Student: The target is the core-binding domain of the tyrosine recombinase XerD from Chlorobaculum tepidum: EPWRKTLETFLNYLTLERNFSGNTRASYLNDLGRYLAWLHECGVKPEEAAPGDIRKFIQELHEIGLEASSIARNISAIRSFHKFLL

The starting nanobody, numbered sequentially along its chain, is: QVQLVETGGGLVQPGGSLRLSCTASGFSIEFYYMNWVRQAPGKGLEWLSLIYGGGGQISYADSVKGRFTISRDNAKNTLYLQMNSLQPDDTAVYFCARAVLARRRDILRNIQHWGQGTQVTVSS

Folding the sequences together gives this model.
Amino acid sequence: EPWRKTLETFLNYLTLERNFSGNTRASYLNDLGRYLAWLHECGVKPEEAAPGDIRKFIQELHEIGLEASSIARNISAIRSFHKFLL
Amino acid sequence: QVQLVETGGGLVQPGGSLRLSCTASGFSIEFYYMNWVRQAPGKGLEWLSLIYGGGGQISYADSVKGRFTISRDNAKNTLYLQMNSLQPDDTAVYFCARAVLARRRDILRNIQHWGQGTQVTVSS
């Protein structure tokens, strides 16, 4: 995956700088991996994702039946990831 | 390049068991909804099961619930289907398939990559 190295760099940053637990790292990996795979299938690079792309992804999560708490966790992970890319 | 290769099909007697494997290359299965789908002779595609993430998202079609078990080994990049209590109407070609999302209404339409399939025949 072209986005894999960037994701791993971000997760390593969180582990080392923010003392994230292994469980939190695994949760972010799963949530962000799904998001980045979806962006790639849409032909959108992570650094070029617009708020509209993120909104579309969140709507897709509702349509596959994720609970509200899981969707909130995805939103938090996506925001933290994009803040890291800046 | 994305590739999916199924193995483990064959001839089995009614009541028997088989375990199918699907080895993936060109991508990591942990980031995708991995699916099993079958096609019986002269029939359309029937979605059977999916798995995502650490295994917290697993679903089965009613026709196979309780008899089939989906699993995966992310380190080997391999998807499995354990099939128990097989009956003649389970005879089909079984496909491994990848999707980025798995909308319940349109699971098959979201599948973008398919394996070649493996034949399972349940007969006396």

Tutor: Every structure and binding effect here is computed, with none measured.

Student: What do Phe31 to Val and Tyr52 to Gln do in the nanobody?

Tutor: Predicted binding is slightly weaker, so the start remains the running best. Phe31 lies against the target's Trp3, Arg4, Leu29 and Gly33, whereas the smaller valine reaches only Gly33. Gln52 hydrogen bonds to target Asn30 but lacks tyrosine's contacts with Arg34. Losing either ring's broad surface could explain the cost.

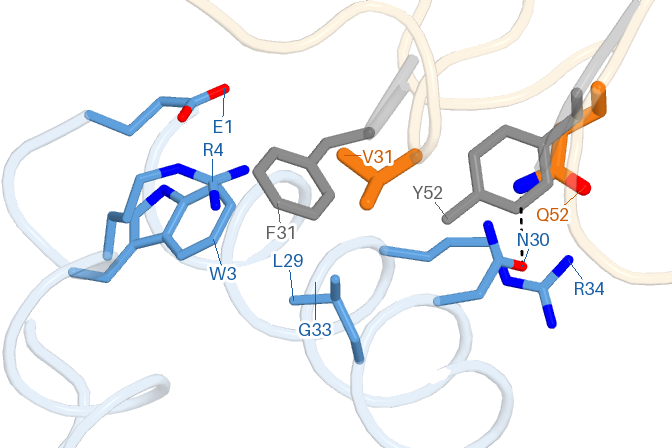
Phe31 to Val and Tyr52 to Gln, with old side chains gray, new ones orange and target residues, including Trp3, Gly33 and Arg34, blue. In every panel, a dashed line is a polar contact in that particular model; the text counts only contacts that most of the models share.

Student: What about Phe27 to Asn with Gln112 to His?

Tutor: The pair is predicted to be tolerated, but is not kept. The old side chains only graze the target's Glu1 and Glu41, respectively, and the new ones make no lasting contact, so there is probably little to lose.

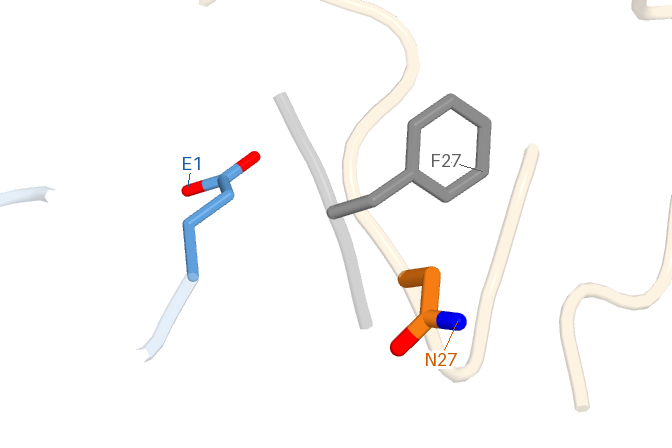
Phe27 to Asn, shown with target Glu1.

Student: And Tyr32 to Leu with Arg103 to Met?

Tutor: The modelled interaction gets weaker, and both are dropped. Leucine loses the tyrosine's contact with target Ala37, while uncharged methionine cannot keep the salt bridge to target Glu60. This step cannot separate the two losses.

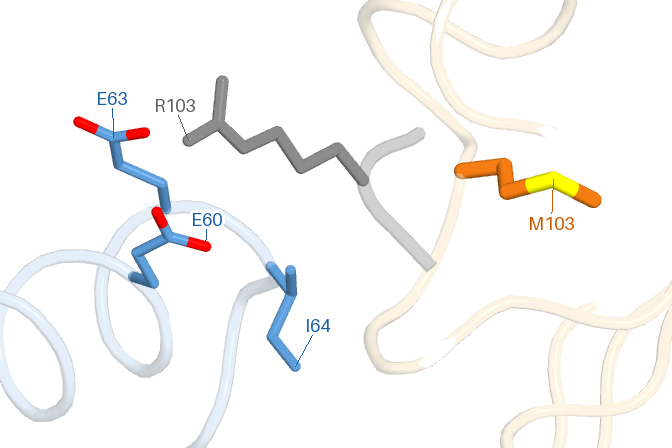
Arg103 to Met, shown with target Glu60, Glu63 and Ile64.

Student: How do Glu30 to Ile and Gln57 to Arg fare?

Tutor: Predicted binding is about the same, so the start stays. Position 30 trades a salt bridge with target Arg4 for a hydrogen bond from its backbone to target Asn30. Position 57 switches its hydrogen bond from the target's Arg34 to the Ile64 backbone. These exchanges may balance out.

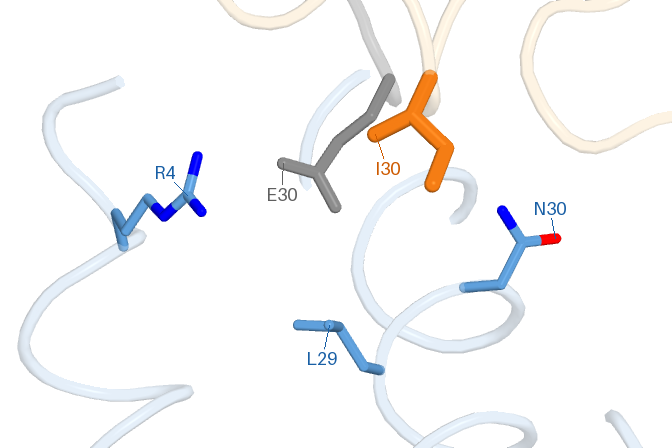
Glu30 to Ile, shown with target Arg4, Leu29 and Asn30.

Student: What happens with Tyr33 to Pro and Val100 to Ile?

Tutor: The modelled interaction holds roughly level, and neither is adopted. Proline gives up tyrosine's hydrogen bond and packing with target Arg34, though the binder's Gly53 backbone picks up that arginine, perhaps compensating. Valine touches the target's Ala37, Trp38 and Glu41; isoleucine retains only Glu41.

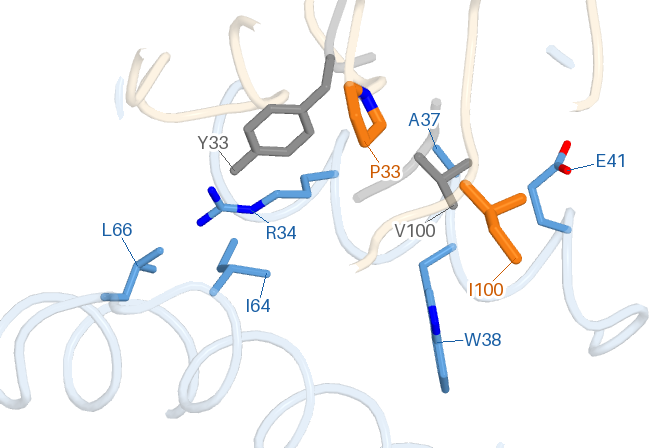
Tyr33 to Pro and Val100 to Ile, with target residues including Arg34, Ala37, Trp38 and Glu41.

Student: And Gly54 to Asp with Ala102 to Pro?

Tutor: Predicted binding is stronger, making this the running best. Alanine only brushes target Ile64, whereas proline's nonpolar ring settles against it and may also stiffen CDR3. The binder's neighbouring Leu101 gains contact with target Phe57. Position 54 skims target Asn30 before and after, so the contacts point toward proline, although neither replacement is tested alone.

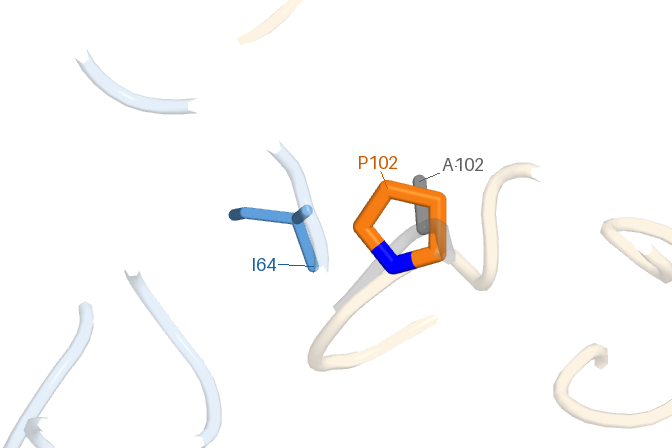
Ala102 to Pro, shown with target Ile64.

Student: What follows from Ser28 to Arg and Gly53 to Tyr?

Tutor: They are predicted to be severely damaging and are discarded. Arg28 keeps the backbone hydrogen bond to target Glu1 but loses serine's bond to target Arg4, whose positive charge may repel it. Tyr53 leans on target Arg34, where glycine only grazed Asn30. The binder shifts, and its Tyr33 lets go of Arg34, suggesting that the added bulk fits poorly.

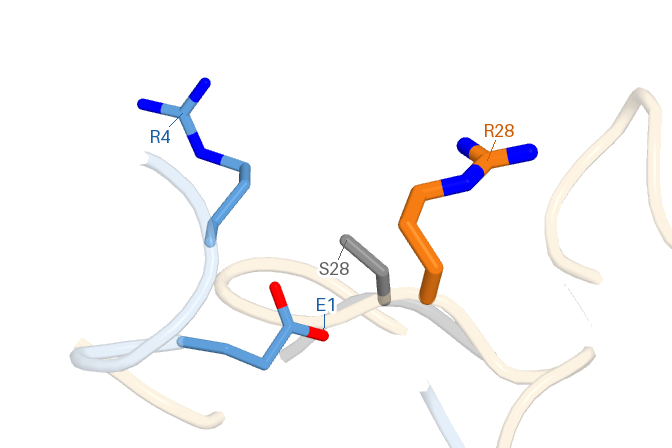
Ser28 to Arg, shown with target Glu1 and Arg4.

Student: How about Glu30 to Ile again, now with Ile107 to Pro?

Tutor: The modelled interaction gets slightly stronger, and both join the running best. Position 30 loses its salt bridge to target Arg4, and position 107 has no stable contact either way. The binder's Val100 gains contact with target Ala37, but the replaced residues' own contacts do not explain the improvement.

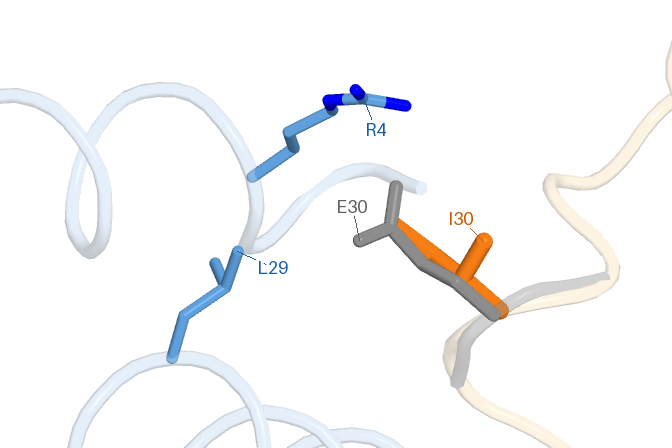
Glu30 to Ile, shown with target Arg4 and Leu29.

Student: What do Tyr33 to Asp and Arg104 to Val do?

Tutor: Predicted binding is far weaker, so neither stays. Aspartate forms a salt bridge with target Arg34 in place of tyrosine's packing and hydrogen bond. Valine loses arginine's hydrogen bond to the target's Ile64 backbone. Since the earlier Pro33 variant is tolerated, ring loss alone seems an insufficient explanation. The cost may come from stripping water from aspartate or from losing Arg104.

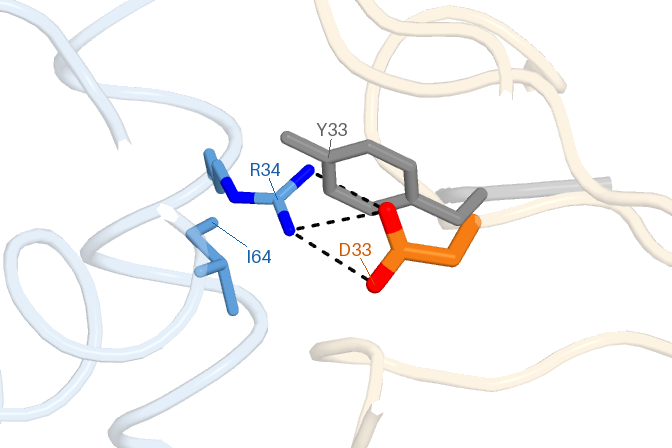
Tyr33 to Asp, shown with target Arg34 and Ile64.

Student: And Ser28 to Tyr with Val100 to Trp?

Tutor: The modelled interaction gets much weaker, and the running best stands. Tyrosine rests against target Arg4 instead of hydrogen bonding to it. Tryptophan keeps the target's Trp38 and Glu41 but loses Ala37. The binder's Tyr32, Leu101 and Pro102 also lose contacts, as though a bulky ring crowds them off the target's helices.

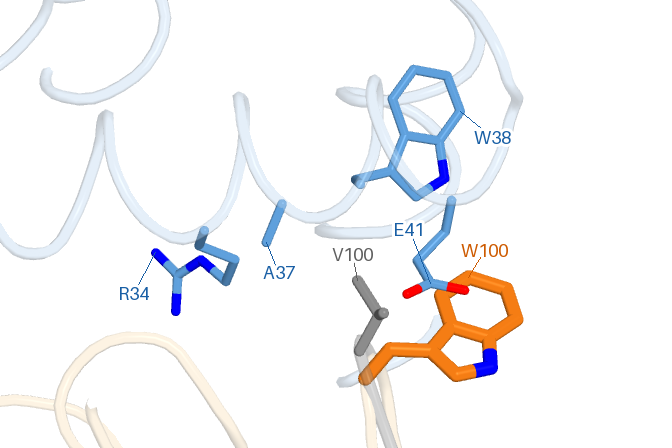
Val100 to Trp, shown with target Arg34, Ala37, Trp38 and Glu41.

Student: What about Asn110 to Ser and Gln112 to Thr?

Tutor: This step is predicted to be tolerated, but is not carried forward. Position 110 has no persistent target partner, and position 112 only skims target Glu41 with either residue. Such polar swaps at the margin probably matter little.

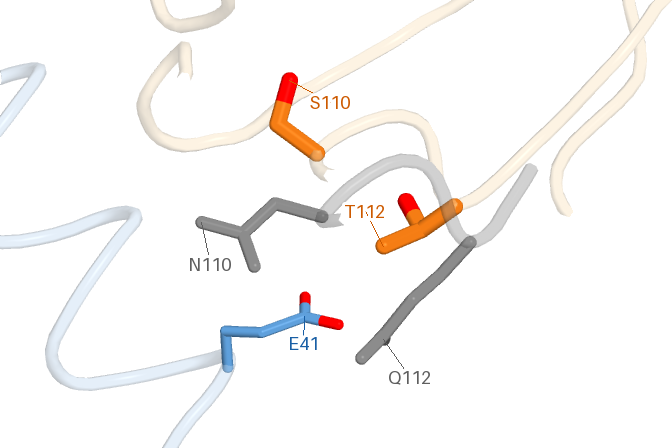
Asn110 to Ser and Gln112 to Thr, shown with target Glu41.

Student: How do Gln57 to Glu and Arg103 to Ser fare?

Tutor: They are predicted to be slightly advantageous and enter the running best. Glutamine only brushes the target's Arg34 and Leu66, while the similarly sized, negative glutamate forms a salt bridge with Arg34. Serine gives up Arg103's salt bridge, which in this design is with target Glu63. The new charge pair may outweigh the old.

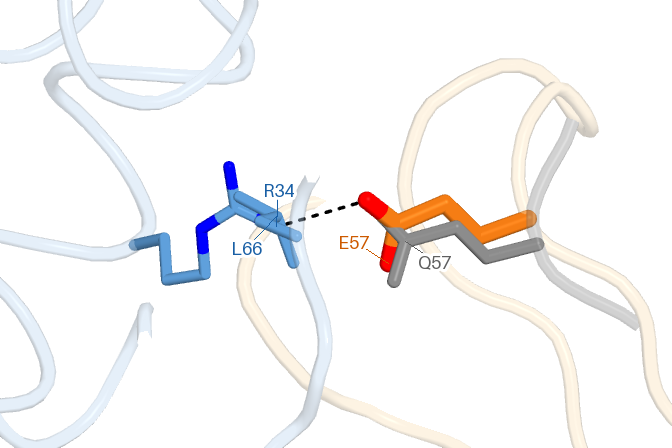
Gln57 to Glu, shown with target Arg34 and Leu66.

Student: What happens with Phe27 to His and Val100 to Phe?

Tutor: Predicted binding is much weaker, and both are left behind. Position 27 still only grazes target Glu1. Phe100, like tryptophan, touches the target's Trp38 and Glu41 without Ala37, and the binder's Leu101 loses target Arg34. The tolerated Ile100 variant also lacks the Ala37 contact, so aromatic bulk is a likelier cause, though it is never tested alone.

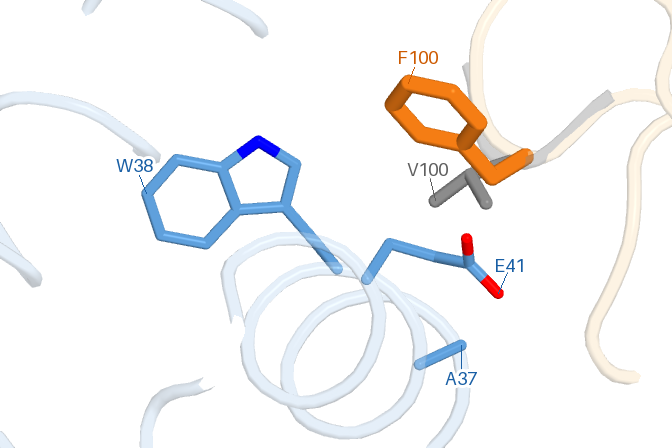
Val100 to Phe, shown with target Ala37, Trp38 and Glu41.

Student: And Leu108 to Ile with Asn110 to Gly?

Tutor: The modelled interaction is essentially unchanged, and the running best stays. Neither CDR3 position holds on to the target before or after, which probably accounts for the indifference.

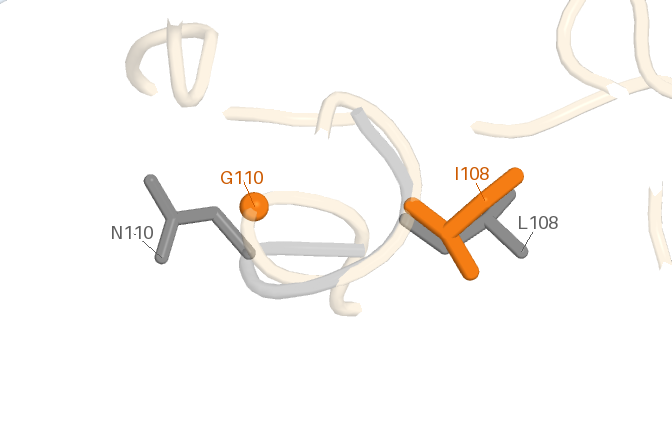
Leu108 to Ile and Asn110 to Gly, with no target residue near enough to draw.

Student: Which design comes out best overall?

Tutor: The one carrying Glu30 to Ile, Gly54 to Asp, Gln57 to Glu, Ala102 to Pro, Arg103 to Ser and Ile107 to Pro. Its predicted binding is far stronger than the start's, and its interface is modelled with confidence. Its sequence is: QVQLVETGGGLVQPGGSLRLSCTASGFSIIFYYMNWVRQAPGKGLEWLSLIYGDGGEISYADSVKGRFTISRDNAKNTLYLQMNSLQPDDTAVYFCARAVLPSRRDPLRNIQHWGQGTQVTVSS

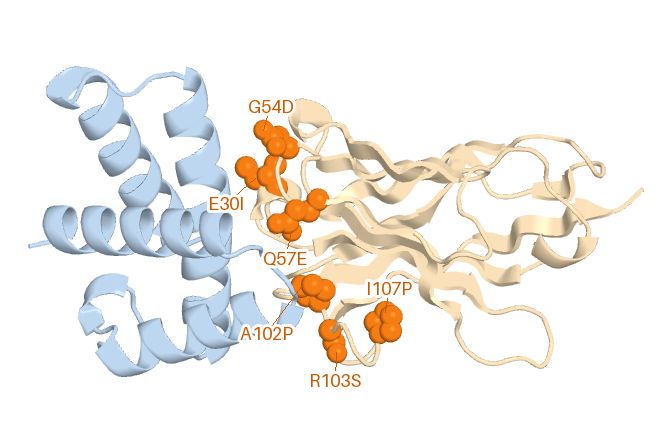
The whole final complex, with the target pale blue, the binder pale orange and side chains that differ from the start as orange spheres.

Student: So what does this target want from a binder?

Tutor: The replacements come in pairs, so individual preferences are inferences. In CDR1, the predictions favor small, polar Ser28 beside the target's Glu1 and Arg4, aromatic Phe31 against its Trp3, Leu29 and Gly33, and Tyr32 on its Ala37. They favor surrounding target Arg34 with the binder's Tyr33, Tyr52 and acidic Glu57.

In CDR3, they favor modestly sized nonpolar residues: Val100 against the target's Ala37, Trp38 and Glu41, Leu101 against its Arg34, Trp38 and Glu60, and Pro102 on its Ile64, which the binder's Arg104 also touches. They argue against aromatic rings at binder position 100, bulky residues at 28 and possibly 53, and combining Asp33 with Val104, even though that design gains a salt bridge.